Designing a minibinder for a LytTR-type domain

The target is an HTH LytTR-type domain-containing protein from Chitinophaga. Its site consists of beta strands and neighboring loops, and the starting minibinder pairs its fourth strand with one of those strands through backbone hydrogen bonds. All structures and binding outcomes here are computed, not measured.

Target sequence: MYEDIFIQVRYKLLTRINSKDILLIEADGNYSKVTTTNGSYLVNATLTQIEAELNTDLFCRVHRAYIIPMDRIRDIDTDTVFIEDKQIPIARQYRENLFRRLKILR

Starting binder sequence: MLTRKLESEKYTIEVEVGEDDDGQVRLAIEMKDKKSGKTDHANYPIDESFIGNLKISIGDFIVPVELTSLSLEDVFEKTVKALKKKFGVKDVN

Backbone model:
């Protein structure tokens, strides 16, 4: 199930986003960038920490630097996930887990 | 709490610098792209490691800010100066 997430955007202000609107979560130094359909948020958390808070049925880590929403995959090849206008690399160590979750008609 | 609104033809930017309840200096920036309507946010707890070394990540941009101290005024004015230089924005209010 998609869920609401509150992100601190300034002193004492939490803004609500819904996980259905997330397009990509990526590492950005010691921070992570959560990109949504309405803009992006820099959060003071690692991808590992964010991954632990997300619904694992809906999100998949595909690279040490990327978490993607499964429902927004438009196209996928061996090395790349396409979401909207974004191309996200798939690291070898993450490939099998990702592909196992896909329903593929051959 | 120090605040500033900045604007150009392309962007509106709001900057806020203040102290949290525990005395932590916090820098927050909101940047709206007027054409797309998308809004990007950055929110940094500022400490000594950022003196001479702050690079603000907002949207797809990196904005270096040359902080010389952790005072609210220095963080605020240096950030506003850097945003004006990077985005060509001017004061609104």
């Amino acid at each position: 199930m998609y869920e609401d997430i509150f992100i601190q955007v300034r002193y004492k202000l939490l803004t609500r986003i819904n996980s259905k609107d997330i397009l990509l979560i990526e590492a950005d130094g010691n921070y992570s960038k959560v990109t949504t359909t309405n803009g992006s948020y820099l959060v003071n958390a690692t991808l590992t920490q964010i991954e632990a808070e997300l619904n694992t049925d809906l999100f998949c880590r595909v690279h040490r630097a990327y978490i993607i929403p499964m429902d927004r995959i438009r196209d996928i090849d061996t090395d790349t996930v396409f979401i909207e206008d974004k191309q996200i690399p798939i690291a070898r160590q993450y490939r099998e887990n990702l592909f196992r979750r896909l329903k593929i008609l051959r | 709490m120090l605040t500033r609104k900045l604007e150009s033809e392309k962007y509106t930017i709001e900057v806020e610098v203040g102290e949290d309840d525990d005395g932590q200096v916090r820098l927050a920036i909101e940047m709206k792209d007027k054409k797309s309507g998308k809004t990007d946010h950055a929110n940094y707890p500022i400490d000594e490691s950022f003196i001479g070394n702050l690079k603000i990540s907002i949207g797809d941009f990196i904005v270096p800010v040359e902080l010389t101290s952790l005072s609210l005024e220095d963080v605020f004015e240096k950030t506003v100066k850097a945003l004006k230089k990077k985005f060509g924005v001017k004061d609104v209010n």

Each trial mutates the best design so far and is compared with it. Residues belong to the binder unless marked as the target's.

Is the interaction with the target likely to be reinforced by Lys38→Tyr/His41→Asp/Gly59→Arg? No, it is likely severely undermined, and no reliable bound arrangement emerges. His41 on the pairing strand rests against target Val9 and Tyr41, a patch that may suit a charged aspartate poorly, though the other mutations could also contribute.

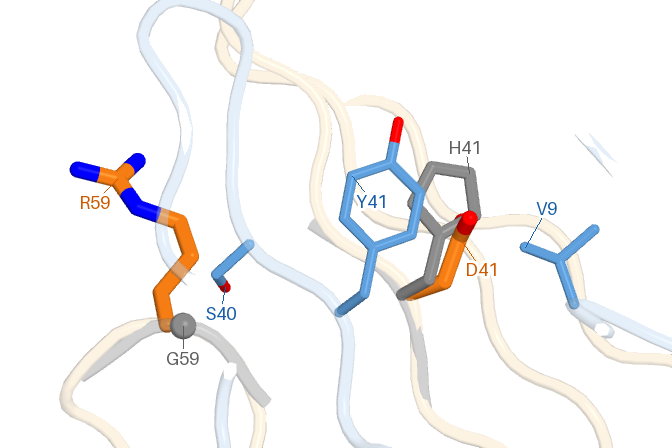
His41→Asp/Gly59→Arg overlaid on the earlier pose, with old side chains gray, new ones orange, and target Val9, Ser40 and Tyr41 blue. These views use one predicted model apiece and draw its polar contacts as dashes; some don't hold up in repeat predictions, and the text doesn't count them.

Does Ala28→Phe/Thr39→Gln/Asp40→Ser reduce binding? Yes, it reduces predicted binding. On the third strand, Phe28 reaches beyond target Arg10 to the target's Gln8, Val9 and Tyr11, while Gln39 adds a backbone bond. However, Ser40 loses aspartate's bond to the backbone of target Ser40, and Asp21 and Arg26 let go of target Tyr11, perhaps displaced by the ring.

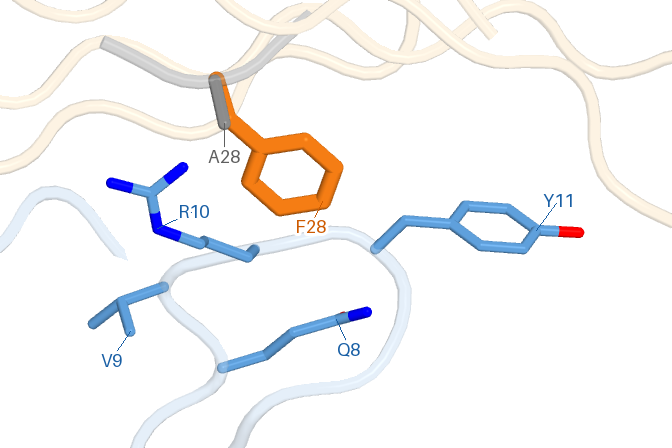
Ala28→Phe beside target Gln8, Val9, Arg10 and Tyr11.

After Asp20→Thr/Asp40→Glu/Ile62→Lys, does the binder attach better? No, it is predicted to attach about as before. Thr20 still meets target Tyr11, and Glu40 preserves both the negative charge and the hydrogen bonds to target Ser40. Lys62 adds a salt bridge to target Asp28, without evident net benefit.

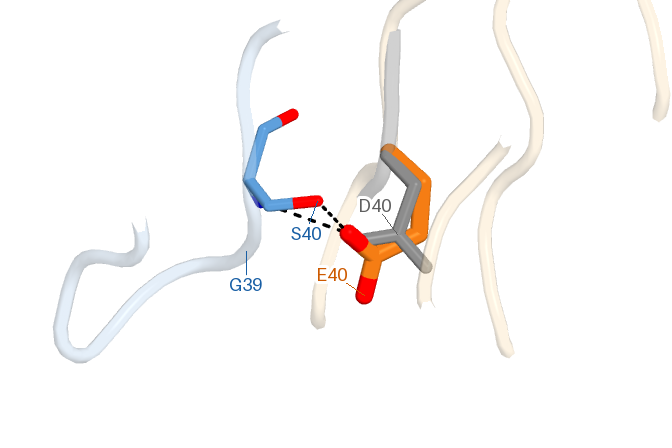
Asp40→Glu beside target Gly39 and Ser40.

Is Glu19→Lys/Lys38→His/Asn43→Gln likely to reinforce the interaction? No, it is likely left as is. Position 19 only grazes target Tyr11 with either charge. His38 gains a hydrogen bond to the backbone of target Thr37, and Gln43, still an amide, keeps the bond to target Gln8.

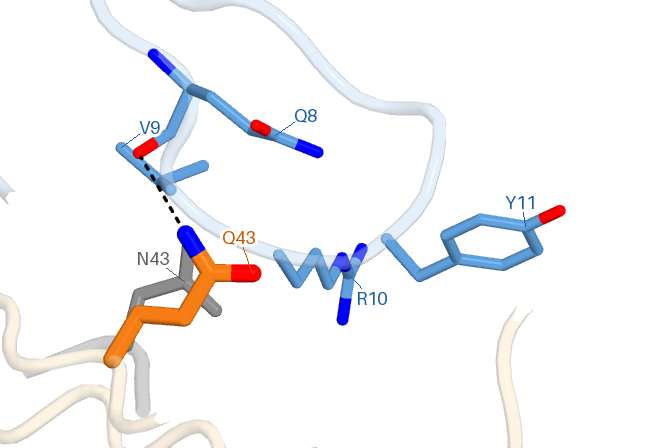
Asn43→Gln near target Gln8, Val9, Arg10 and Tyr11.

Does Lys38→Ser/Tyr44→Trp/Ser57→Tyr reduce binding? Yes, modelled binding drops. The short Ser38 retains little contact with target Asn38, while Trp44 covers target Tyr31 and Leu42 as tyrosine does. On the fifth strand, Tyr57 gives up serine's hydrogen bond to target Asp28, possibly because its hydroxyl extends too far.

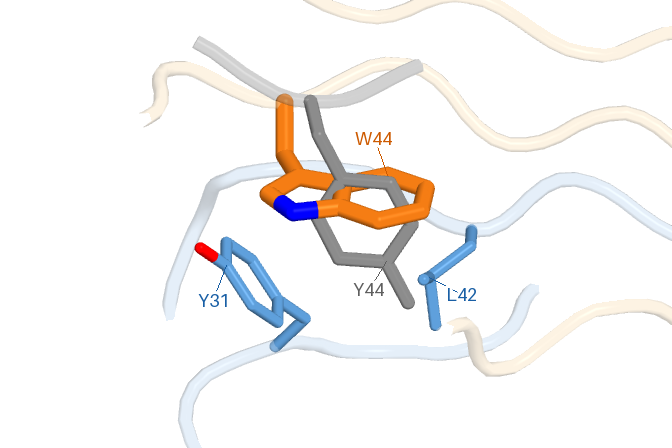
Tyr44→Trp with target Tyr31 and Leu42.

Could you say whether the binder attaches better after Glu16→Asn/Asp20→Pro/Asp40→Thr? It is predicted to attach far less well, with no dependable placement. Asparagine cannot reproduce Glu16's salt bridge to target Arg10, proline may distort the second strand near target Tyr11, and threonine removes the acid facing target Ser40. Any of these could matter.

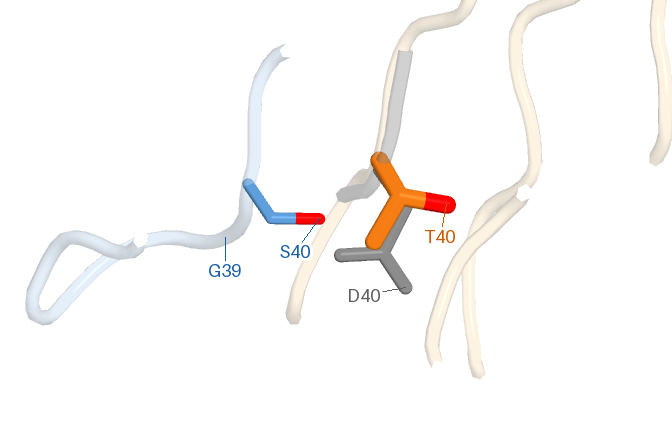
Asp40→Thr near target Gly39 and Ser40.

Is the interaction likely to be reinforced by Glu19→Gln/Asp20→Asn/Tyr44→Phe? No, it is likely unchanged. Phe44 lies against target Tyr31 and Leu42 just as tyrosine does, suggesting that the hydroxyl is dispensable. Contact with target Tyr11 loosens, while Glu14 and Glu30 gain salt bridges to target Arg10.

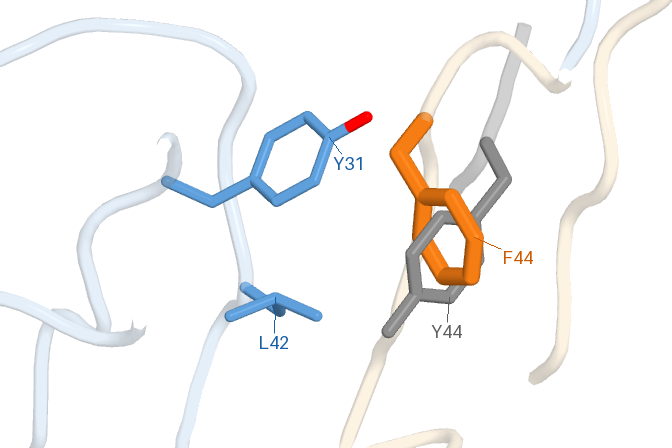
Tyr44→Phe with target Tyr31 and Leu42.

Does Glu16→Gln/Thr39→Gln/Ala42→Ile reduce binding? Yes, predicted binding falls sharply. The charge that pairs with target Arg10 is gone again, and isoleucine may crowd the pairing strand where alanine just brushes target Val9 and Leu42. Thr39 bonds to target Asn38 through its backbone, but the variant's position is too uncertain to show what Gln39 does.

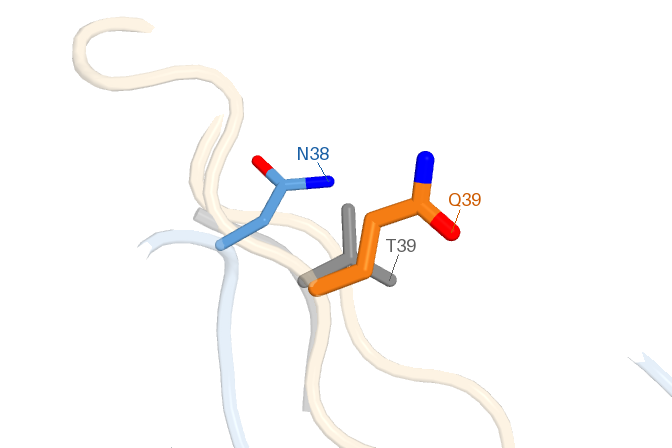
Thr39→Gln beside target Asn38.

After Asp40→Ser/His41→Asp/Ser57→Arg, does the binder attach better? No, it is expected to attach far less well, and no convincing complex forms. Aspartate again replaces the ring lying against target Val9 and Tyr41. The side chains that hydrogen-bond to target Ser40 and Asp28 change too, so the cause cannot be singled out.

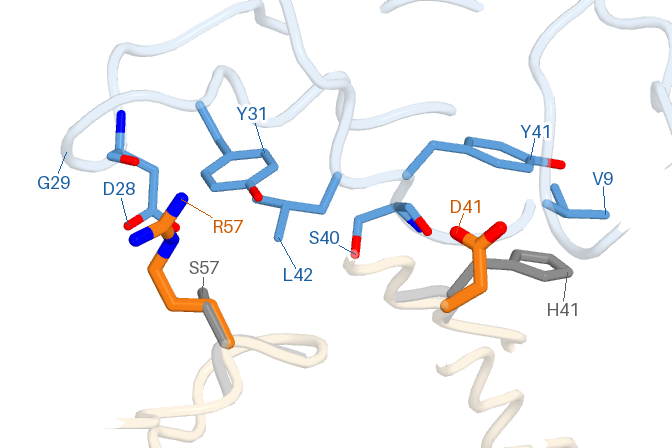
His41→Asp/Ser57→Arg overlaid on the earlier pose, near target Val9, Asp28, Tyr41 and Leu42.

Is Glu14→Arg/Asn43→Asp/Tyr44→Met likely to reinforce the interaction? Yes, it is likely reinforced, and this variant replaces the starting binder as the best design so far. Asp43 hydrogen-bonds to target Gln8, leans on target Arg10 and adds a backbone bond with target Leu42. Flexible Met44 still covers target Tyr31 and Leu42, and Pro45 gains a backbone bond to target Tyr31. Longer strand pairing may outweigh placing Arg14 near the like charge of target Arg10, although no single mutation can take the credit.

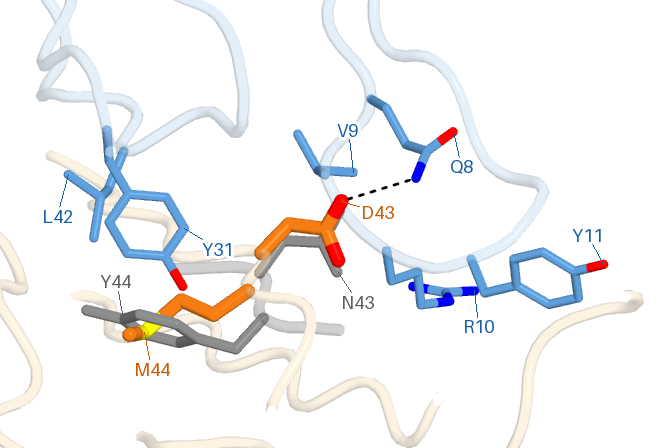
Asn43→Asp/Tyr44→Met with target Gln8, Val9, Arg10, Tyr31 and Leu42.

Does Glu16→Thr/Asp40→Asn/Gly59→Asn reduce the binding of this new design? Yes, computed binding declines. Thr16 touches target Arg10 but forms no salt bridge, and Asn59 loses the loop's backbone bond to target Lys33. Asn40 keeps the hydrogen bonds to target Ser40, though without the charge.

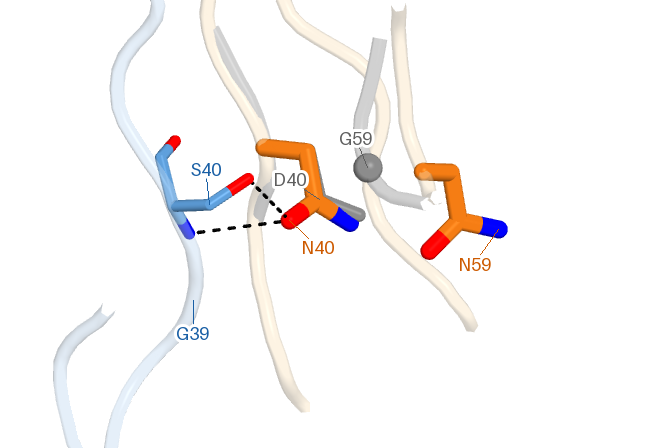
Asp40→Asn/Gly59→Asn with target Gly39 and Ser40.

Could you say whether the binder attaches better after Asp21→Ser/Asp40→Leu/Phe50→Tyr? It is predicted to attach much less well, and cannot be placed reliably. Serine cannot replace Asp21's salt bridge to target Lys12, and leucine's side chain cannot hydrogen-bond to target Ser40. Tyr50 also adds a polar group to a loop residue that rests on target Tyr31.

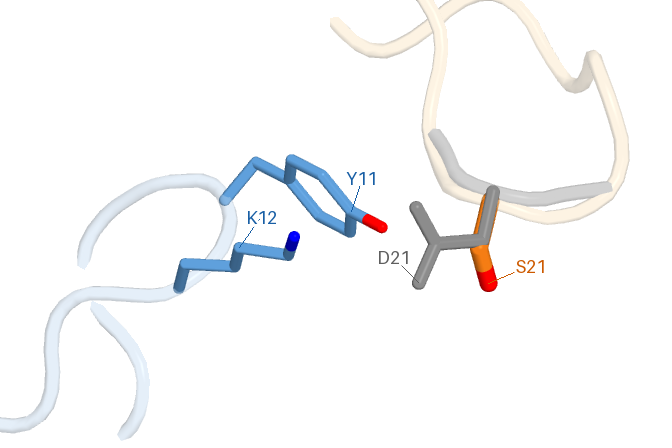
Asp21→Ser overlaid on the earlier pose, beside target Tyr11 and Lys12.

Is the interaction likely to be reinforced by Asp40→Gln/Met44→Trp/Phe50→Ile? No, it is likely greatly undermined. Gln40 and Trp44 keep their predecessors' partners, but Ile50 loses hold of target Tyr31, and Asp43 loses its backbone bond with target Leu42. The bulky tryptophan may hinder close strand pairing, and the missing charge at 40 may also count.

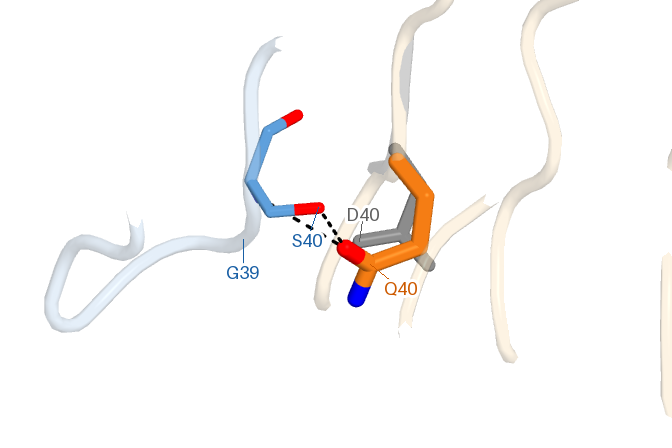
Asp40→Gln beside target Gly39 and Ser40.

Does Arg26→Glu/Ala28→Pro/Asp43→Asn reduce binding? Yes, it lowers predicted binding. Position 26 stays peripheral, and Pro28 still meets target Arg10, though proline may strain its strand. Asn43 retains only the contact with target Val9, losing the bonds to target Gln8 and Leu42. This hints that aspartate matters here, without proving it.

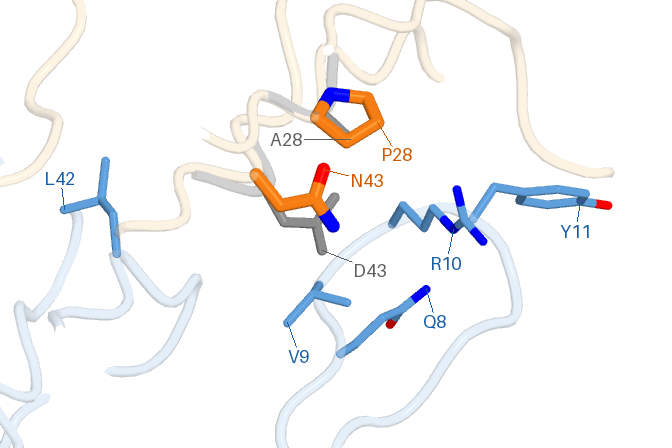
Ala28→Pro/Asp43→Asn near target Gln8, Val9, Arg10 and Leu42.

After Lys38→Gln/Ala42→Leu/Ser57→His, does the binder attach better? No, it is expected to attach less well. Gln38 gains bonds to the target backbone, and His57 keeps one to target Asp28. Yet Asp43 and Met44 lose their contacts with target Leu42, and Pro45 loses its bond to target Tyr31. The new leucine, pressing on target Leu42, may wedge the strands apart.

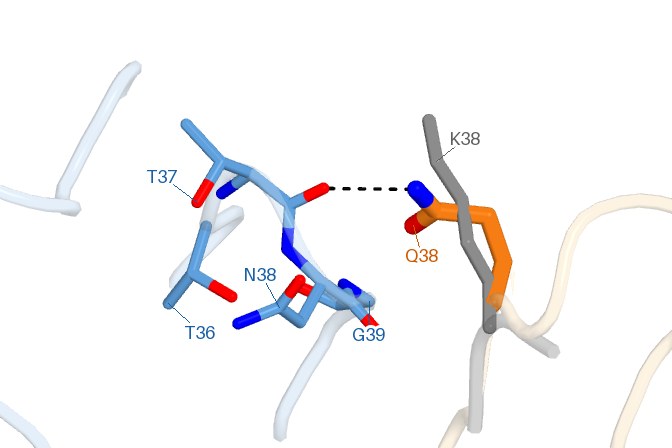
Lys38→Gln with target Thr36, Thr37, Asn38 and Gly39.

Is His41→Tyr/Pro45→Ile/Ser49→Lys likely to reinforce the interaction? Yes, it is likely reinforced, and these mutations are kept. The new tyrosine preserves histidine's backbone pairing and its contacts with target Val9 and Tyr41. Ile45, which has the backbone NH that proline lacks, gains a backbone bond to target Asn44, as does Asp43, while Lys49 merely skims target Asn30. The larger ring and the added bonds are both plausible contributors.

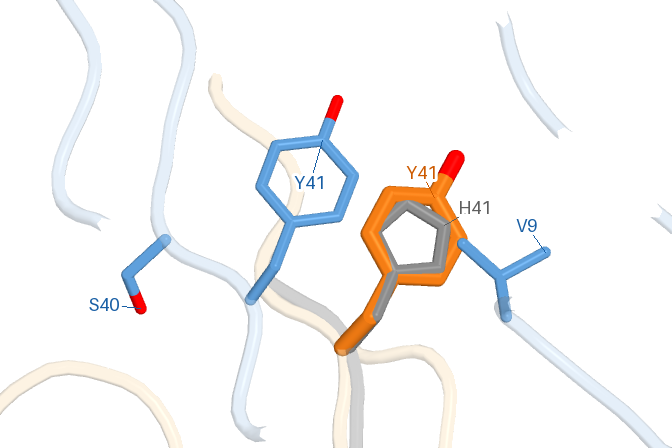
His41→Tyr beside target Val9, Ser40 and Tyr41.

This design is the best overall, and is predicted to bind far better than the start. It carries Glu14→Arg/His41→Tyr/Asn43→Asp/Tyr44→Met/Pro45→Ile/Ser49→Lys.

Final binder sequence: MLTRKLESEKYTIRVEVGEDDDGQVRLAIEMKDKKSGKTDYADMIIDEKFIGNLKISIGDFIVPVELTSLSLEDVFEKTVKALKKKFGVKDVN

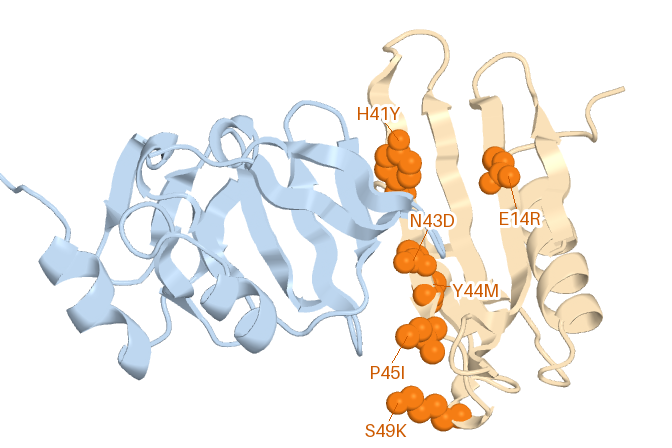
The final complex, with the target pale blue, the binder pale orange and side chains that differ from the start as orange spheres.

What does this target want from a binder? The predictions favor a strand at positions 39 to 45 whose backbone bonds along the target from its Asn38 to its Asn44. They favor an acid at 40 facing target Ser40, an aromatic ring at 41 against target Val9 and Tyr41, a small alanine at 42, aspartate at 43, methionine at 44 over target Tyr31 and Leu42, and isoleucine at 45. Around that strand, they favor keeping Glu16 and Ala28 by target Arg10, Phe50 on target Tyr31, Ser57 by target Asp28 and Gly59 by target Lys33.

The predictions disfavor variants with aspartate at 41, no acid at 16 or 40, tryptophan at 44, or larger residues at 28, 42, 57 and 59. Because mutations always come in groups here, each preference is an inference. Overall, extending the backbone bonding appears more valuable than adding salt bridges at the rim.